The target is the beta subunit of a C-deglycosylation enzyme from Bacillota, or possibly one domain of it. The site lies mostly on loops and includes the N-terminus.

Target sequence: MGFAMRMNFVDVVVDDSLKNYHVDGKNMGYQFDIRLSYYRGHFLSVIDEFAVKVDGFEVPSERIKFCLNGKEFSPVEFDKCYTEFWQAIKPATIRVCFPGGLPKGEHDIDVVLFFRSPYMPIGPDHQYMPVDSCGSKRLTITD

The starting design was an 82-residue helical minibinder: QIDLEKLSEKELDKILQKQMKEQFFDRLVEGIREGKFPGVKESEARSLVDEISDKVFAGEELSEKQFRLFSLVFSRYPEVLQ

Co-folded model of the target and the binder:
């Protein structure tokens, strides 16, 4: 990715959002919340790059569910999600399939997120300003 | 720092335009004046960039010539203006 405008409207990784999740009583993995670093909502189809590292380990995209508006998406499907709107300030939940979850304690969350914003056209043929919405935070599993 | 719940969209647009000016357009003028973009006339840096930024802020389409300069800048901007 070349130039992308970095904006500081909101923190991307949401404080205190890291927790394990259970399905039918079994710990199936962990989750945390993220927001776009902008003051306007965007359709998921404008996302150009999305990746997650936890404790330095890159999470394969097939283990990720992007949860928004009561629906789940795979990151590889974002370019086809032109009707799915991510509202400003509203968190999306990133669920990671990792049976057994994360151990209690601190974990480093790193999110790569780049999108194009149609609110900032910069050329013909729907060329839009690239935005850097990456974020990193140390979060805690407390139980 | 920015309270998105208390500011109107027009007020947020002003903040965004200021950030774009500071992070990108002003630094682009400096880069052109320092000769970091061969083929771009250094004495015209401010007027050229102001014309482009005015169109971007207004949501207007750039001319073909302006777009080609802008595209070149995007490919080189992290290298030049880090």
């Amino acid at each position: 990715m070349g130039f992308a405008m970095r904006m500081n409207f909101v923190d991307v990784v949401v404080d205190d959002s890291l927790k394990n999740y259970h399905v039918d009583g079994k710990n199936m993995g962990y989750q945390f919340d993220i927001r776009l670093s902008y003051y306007r909502g965007h359709f998921l189809s404008v996302i150009d790059e999305f990746a997650v590292k936890v404790d330095g380990f890159e999470v394969p995209s097939e283990r990720i569910k992007f949860c928004l508006n009561g629906k789940e998406f795979s990151p590889v499907e974002f370019d086809k999600c032109y009707t799915e709107f991510w509202q400003a300030i509203k968190p999306a939940t990133i669920r990671v399939c990792f049976p057994g979850g994360l151990p209690k304690g601190e974990h480093d969350i790193d999110v790569v997120l780049f999108f194009r914003s149609p609110y900032m056209p910069i050329g013909p043929d729907h060329q839009y300003m690239p935005v850097d919405s990456c974020g990193s935070k140390r979060l805690t599993i407390t139980d | 720092q920015i309270d998105l719940e208390k500011l109107s969209e027009k007020e947020l647009d002003k903040i965004l335009q200021k950030q774009m000016k500071e992070q990108f357009f002003d630094r682009l003028v400096e880069g052109i004046r320092e000769g970091k973009f061969p083929g771009v006339k250094e004495s015209e840096a401010r007027s050229l960039v102001d014309e482009i930024s005015d169109k971007v802020f207004a949501g207007e389409e750039l001319s073909e010539k302006q777009f080609r300069l802008f595209s070149l800048v995007f490919s080189r901007y992290p290298e030049v203006l880090q």

Its first helix lay along the target's N-terminal stretch and the Tyr38 to Arg40 loop, while its second and third helices met the segment from Met120 to Pro130. All structures and binding effects here were computed, and none has been tested at the bench. Each trial edited the binder and was compared with the best design up to that point, called the parent.

Trial 1 combined L12W, M20F and F24V in the first helix. Leu12 had rested on target Phe9 and Tyr39, Met20 on target Met5 and Met120, and Phe24 on target Phe3. Predicted affinity was lower, and the variant had no reliable pose. Reshaping these hydrophobic contacts together may have spoiled the fit, but no single edit could be blamed.

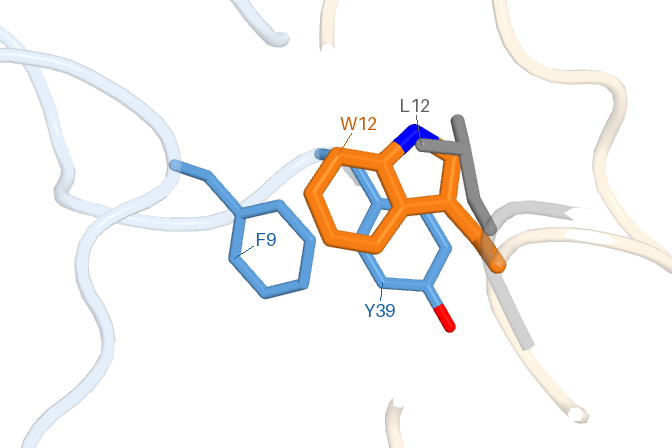
L12W beside target Phe9 and Tyr39, with the old side chain in gray, the new one in orange and target residues in blue. Each close-up shows one of several predicted models, with close polar atoms joined by dashes; the text counts only contacts that most of the models share.

Trial 2 made L16I, where the leucine sat among target Met7, Phe9, Tyr38, Tyr39 and Met120. This was predicted to be harmful, and the binder could not be placed with confidence. Isoleucine is just as greasy but branches closer to the backbone, so this spot probably selects for shape.

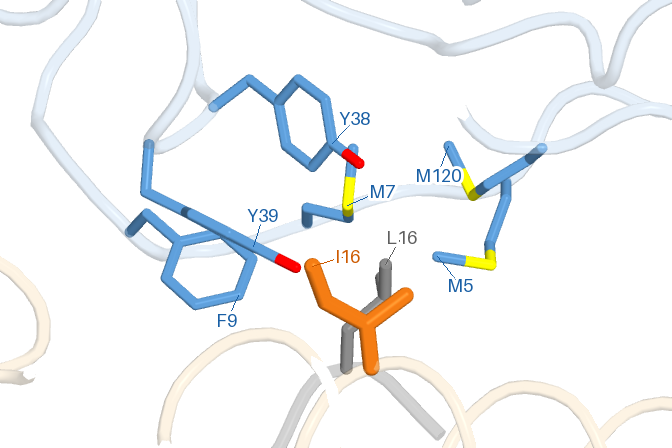
L16I among target Met7, Phe9, Tyr38, Tyr39 and Met120.

Trial 3 tried E9I, F24H and G59L. Glu9 had formed a salt bridge with target Arg40, Phe24 had touched target Phe3, and Gly59, in a loop, had only grazed target Pro121. The result was a predicted loss, with an uncertain pose. Isoleucine cannot keep a salt bridge, though the more polar ring or the loss of a flexible glycine could also have mattered.

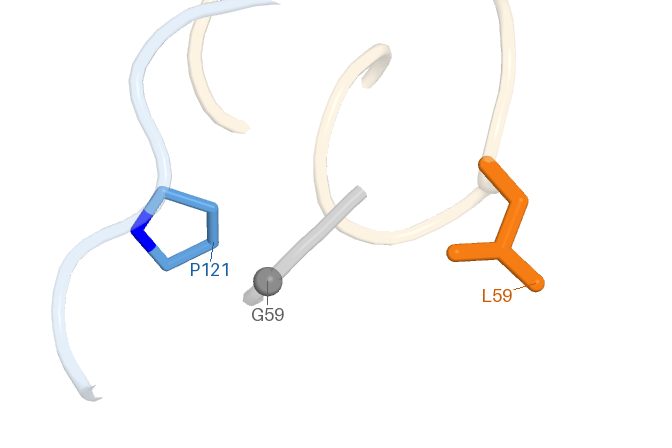
G59L near target Pro121.

Trial 4 paired Q23Y with F24L. Gln23 had hydrogen-bonded to the backbone of target Arg6, next to Phe24's contact with target Phe3. The pair was predicted to destabilize the complex, and no dependable pose emerged. Every variant lacking Phe24 had now fared poorly, but each had carried other edits too.

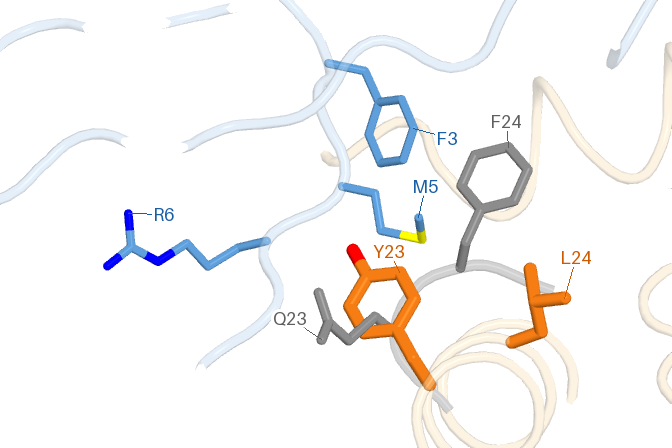
Q23Y and F24L beside target Phe3, Met5 and Arg6.

Trial 5 introduced R27Y and F70I. Arg27, in the first helix, had no lasting contact with the target, while Phe70, in the third, leaned on target Ile122. Predicted affinity was much higher, and this became the parent. Tyr27 lay against target Gly2 and Phe3 and hydrogen-bonded to the Met1 backbone, while Ile70 kept the Ile122 contact. Hydrogen bonds also appeared from the binder's Leu12 and Asp13 backbones to target Tyr39, and from its Gln19 to target Asn8. A ring covering the target's N-terminus is an attractive explanation, although neither edit was tried alone.

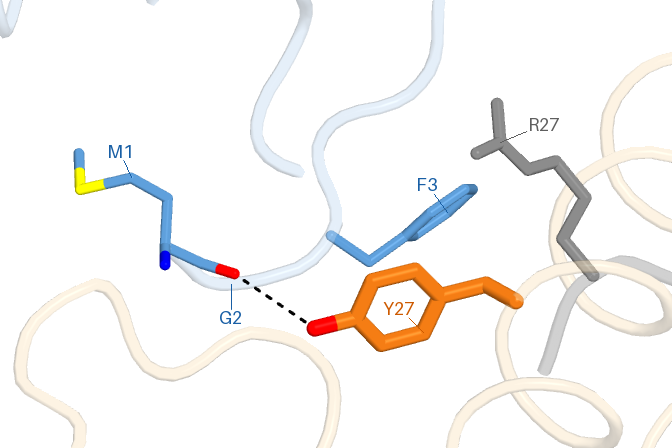
R27Y beside target Met1, Gly2 and Phe3.

Trial 6 made F57I and F74W. Phe57, in the second helix, had touched target Met120, and Phe74, in the third, had sat against target Phe3, Ile122, Met129 and Pro130. A predicted loss followed. Ile57 made no stable contact, Trp74 kept its neighbors except Phe3, and the binder's Leu12 and Gln19 lost their hydrogen bonds. Either size change may have unsettled the first helix.

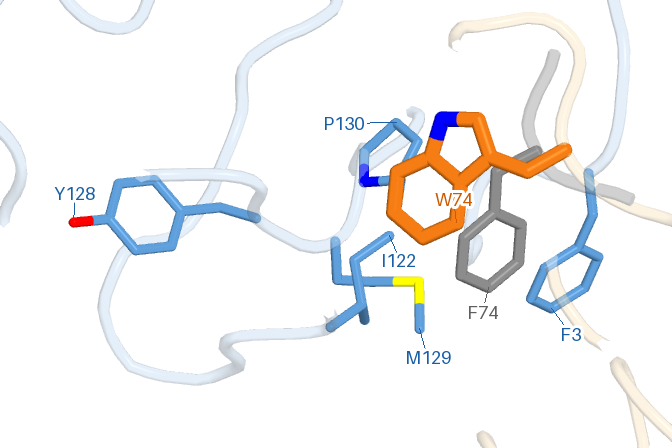
F74W among target Phe3, Ile122, Met129 and Pro130.

Trial 7 combined L4W, Y27E and F74Q. Leu4, in the binder's opening loop, had contacted target Phe9, Tyr39 and Ile89, while Tyr27 and Phe74 both bordered target Phe3. The set was predicted to be harmful. The binder shifted, Trp4 lost Tyr39, Glu27 retained only Phe3, and Gln74 traded its packing for a hydrogen bond to the target's Met1 backbone. The binder's backbone bonds to Tyr39 also went, suggesting a poorer fit at both ends of the interface.

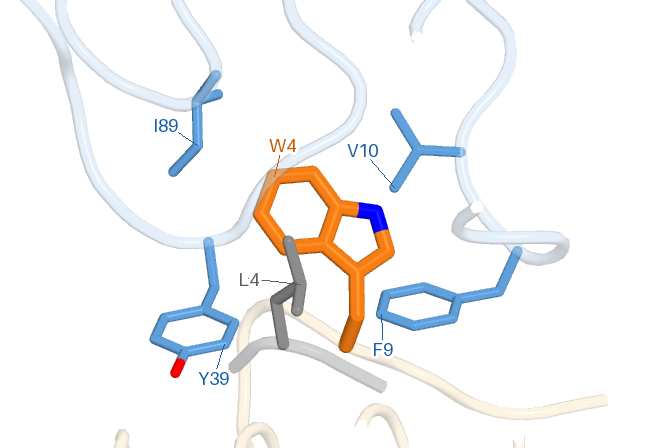
L4W near target Phe9, Val10, Tyr39 and Ile89.

Trial 8 made F74S alone, removing the ring that touched target Phe3, Ile122, Met129 and Pro130. This was predicted to be harmless, with about the same affinity, and the parent was retained. Ser74 had no persistent contact, but the binder's Phe24 picked up target Phe3 and its Leu62 picked up target Ile122. Other residues apparently compensated, so a ring with many neighbors was still dispensable.

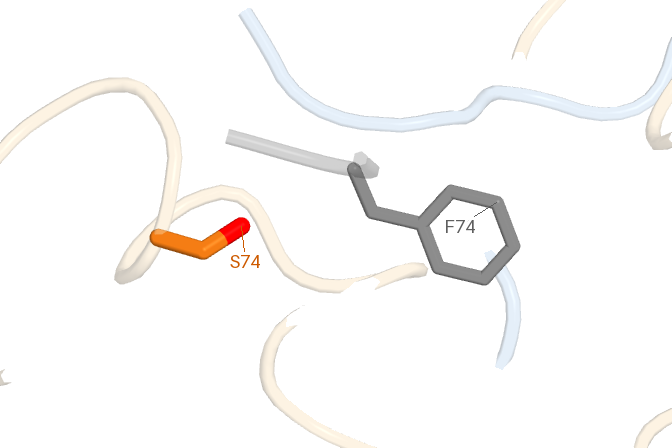
F74S, with no target residue close enough to be drawn.

Trial 9 paired F67Y with V80M. Phe67, in the third helix, had touched target Pro124 and Gln127, whereas Val80, in the tail, had no regular partner. Predicted affinity rose, and both edits were kept. Tyr67 lay on target Gly123 and Pro124, and Met80 stayed clear of the target. A hydroxyl may suit this partly polar edge, but the contacts did little to explain the gain.

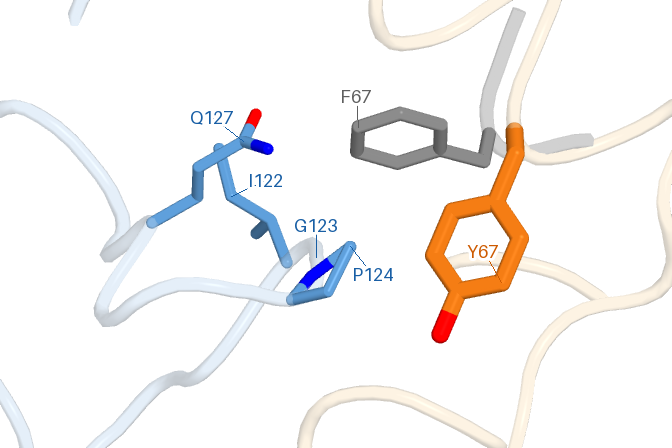
F67Y beside target Ile122, Gly123, Pro124 and Gln127.

Trial 10 brought in L4I, G39D and V56I. Leu4 had touched target Phe9, Tyr39 and Ile89, the binder's Gly39 lay in a loop off the interface, and Val56, in the second helix, had touched target Met120 and Ile122. The edits were predicted to stabilize the complex and were carried forward. Ile4 kept the same partners, Asp39 made no sustained contact, and Ile56 touched only Met120. Subtle repacking was possible, but the source of the gain was unclear.

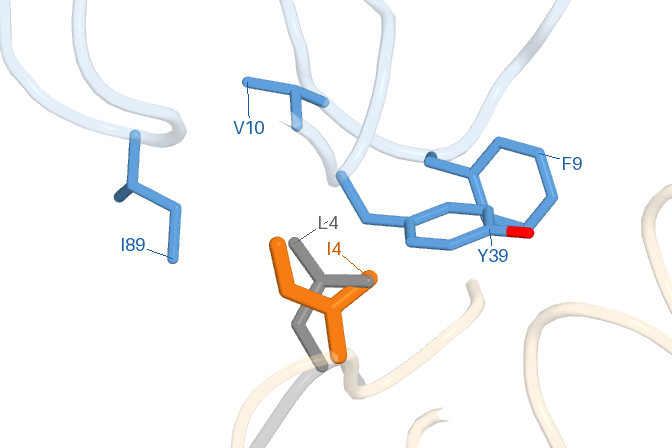
L4I near target Phe9, Val10, Tyr39 and Ile89.

Trial 11 tried L12Y, D13W and L81H. Leu12 had rested on target Phe9 and Tyr39, Asp13 had hydrogen-bonded to target Tyr39 and paired with Arg40, and Leu81, in the tail, had no consistent contact. This gave a large predicted loss. Tyr12 added backbone hydrogen bonds to target Ser37 and Tyr39, and Trp13 met target Tyr39 and Met120. However, the binder moved, Asp13's salt bridge was gone, and Leu16 came off target Phe9 and Tyr39. The new contacts probably came at the expense of better ones.

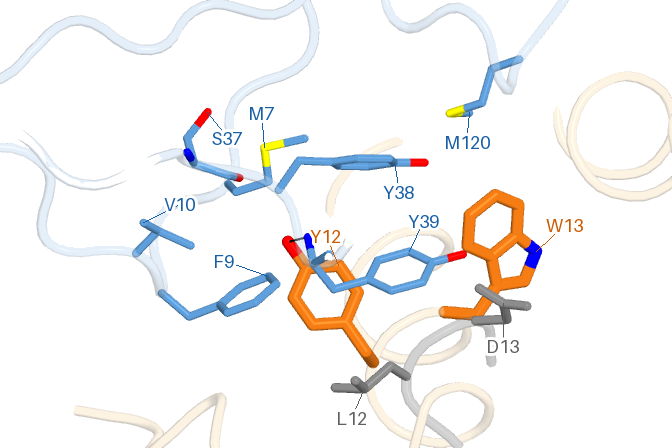
L12Y and D13W near target Phe9, Ser37, Tyr38, Tyr39 and Met120.

Trial 12 made E9K and D13N. Both original acids had formed salt bridges with target Arg40, and Asp13 had also bonded to target Tyr39. Predicted affinity was far lower, with no trustworthy pose. Reversing one charge and neutralizing the other likely turned attraction to the arginine into repulsion.

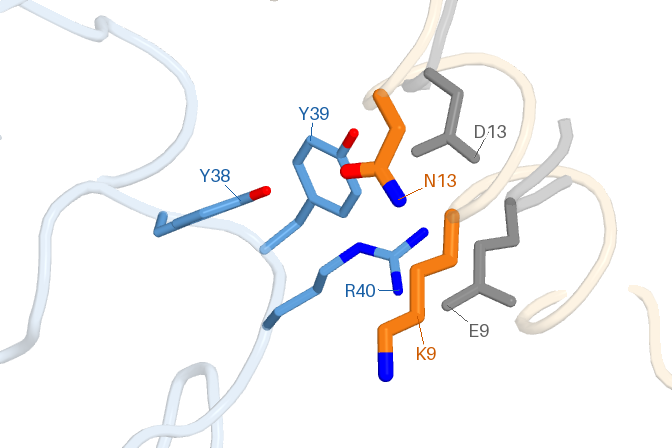
E9K and D13N near target Tyr38, Tyr39 and Arg40.

Trial 13 combined I2V, D13E and F57T. Ile2 had touched target Phe9, Asp13 had linked target Tyr39 and Arg40, and Phe57 by now only brushed target Met120. The combination was predicted to be very harmful. The binder took a different pose, with Val2 and Thr57 out of stable contact. Glu13 kept the Arg40 salt bridge but lost the Tyr39 hydrogen bonds, hinting that length matters here as well as charge, although the other edits shared the suspicion.

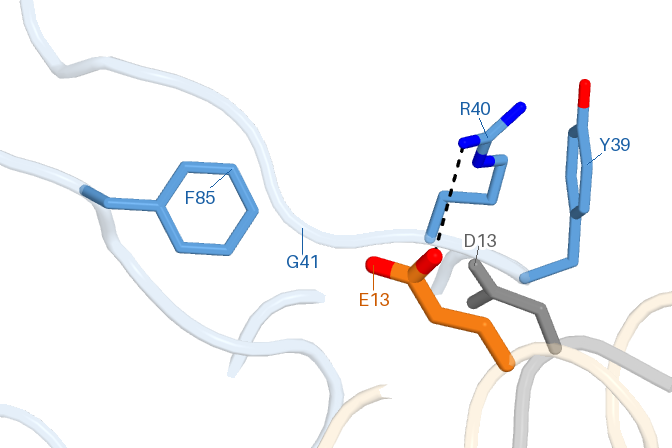
D13E near target Tyr39, Arg40, Gly41 and Phe85.

Trial 14 made Q19L, midway along the first helix, where the glutamine hydrogen-bonded to target Asn8 and leaned on Phe9. It was predicted to destabilize the complex strongly. Leu19 still touched Phe9 but could not make the hydrogen bond, and the binder's Leu12 and Asp13 lost their backbone bonds to target Tyr39. The amide seems to have helped hold the helix in register.

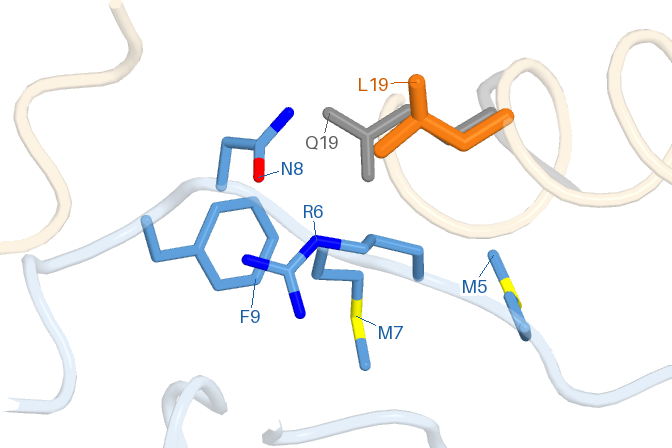
Q19L beside target Met7, Asn8 and Phe9.

Trial 15 paired F57Y with Y77F. Phe57 had been at the fringe of target Met120, and Tyr77, in the tail, at the fringe of target Glu49. Predicted affinity fell sharply. Tyr57 still only skimmed Met120, and Phe77 skimmed target Gly2. Such marginal contacts did not explain the loss, which might have arisen within the binder's own fold.

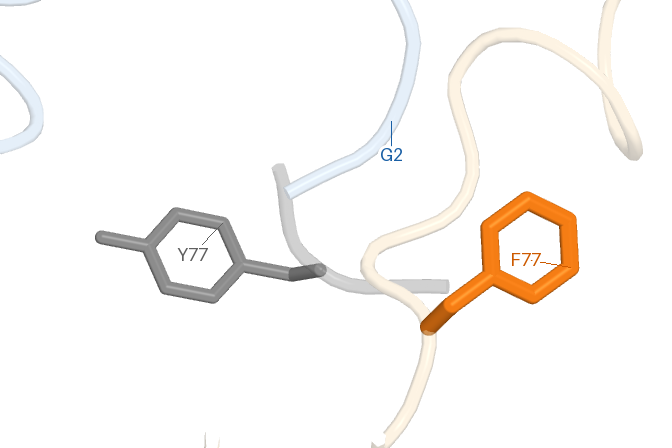
Y77F near target Gly2.

Trial 16 made F74L, where the ring now rested on target Met5, Met129 and Pro130. The edit gave a predicted gain and entered the parent. The pose shifted, with Leu74 touching target Phe3 and Pro130. The binder's Gln23 and Phe24 gained contact with Phe3, and its Tyr27 with target Gly2. Leucine may have left room around the target's N-terminus while supplying packing that serine had lacked.

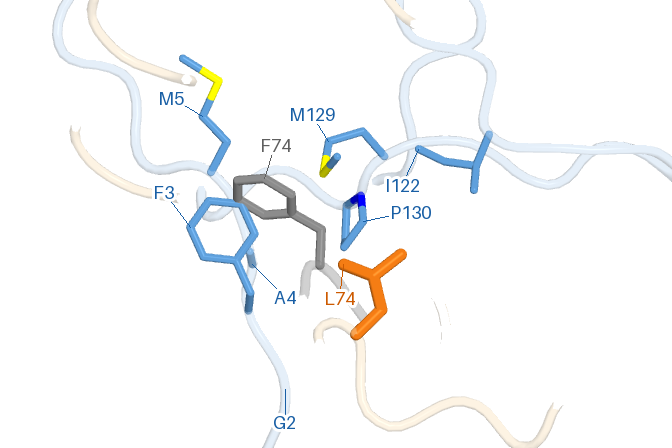
F74L among target Gly2, Phe3, Met5, Met129 and Pro130.

Trial 17 tried E9D and Q19R. Glu9 had both packed against and paired with target Arg40, and Gln19 had engaged target Asn8 and Phe9. Predicted affinity was lower, so the parent stayed. Asp9 kept the salt bridge without the packing, and Arg19 bonded to the backbone of target Met7 and Asn8 but left Phe9. The binder also lost Ile2's contact with Phe9 and Leu12's bond to Tyr39. Keeping charge and hydrogen bonding was apparently not enough once the side-chain lengths changed.

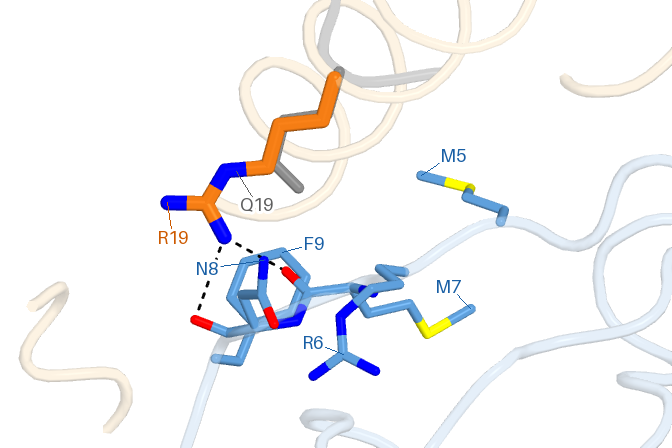
Q19R beside target Met7, Asn8 and Phe9.

The best design overall came from trial 16 and carried L4I, R27Y, G39D, V56I, F67Y, F70I, F74L and V80M. Its predicted affinity was far higher than the starting design's, and its interface was modeled with confidence.

Final sequence: QIDIEKLSEKELDKILQKQMKEQFFDYLVEGIREGKFPDVKESEARSLVDEISDKIFAGEELSEKQYRLISLVLSRYPEMLQ

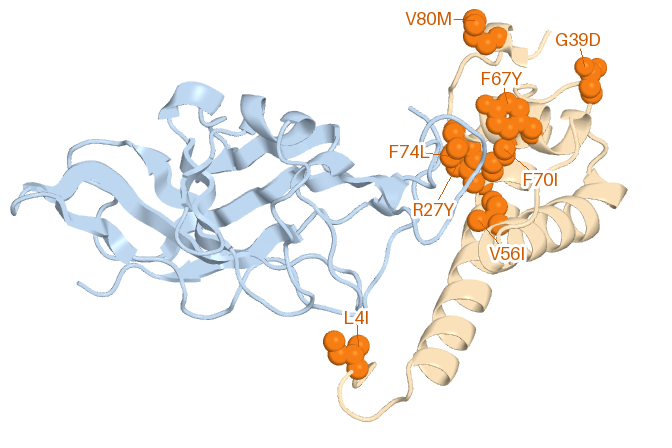
The whole final complex, with the target in pale blue, the binder in pale orange and side chains that differ from the start as orange spheres.

For this target, the predictions favor a first helix that fits closely around target Phe9 and Tyr39, with aliphatic side chains at binder positions 2, 4, 12 and 15, and leucine in particular at 16. They favor Glu9 and Asp13 facing target Arg40, and Gln19 bonding to target Asn8. Around target Gly2 and Phe3, the preferred binder had Gln23, Phe24, Tyr27 and a medium-sized Leu74. Its Ile56, Tyr67 and Ile70 covered the target's Met120 to Gln127 loop. The evidence is most direct at positions 16, 19 and 74, which were edited alone.

The predictions argue against removing the acids near target Arg40, putting bulky rings at binder positions 4, 12 or 13, or replacing the Gln19 amide with a hydrophobe. Even conservative swaps deserve caution, since L16I and the F57Y and Y77F pair were both predicted to be harmful.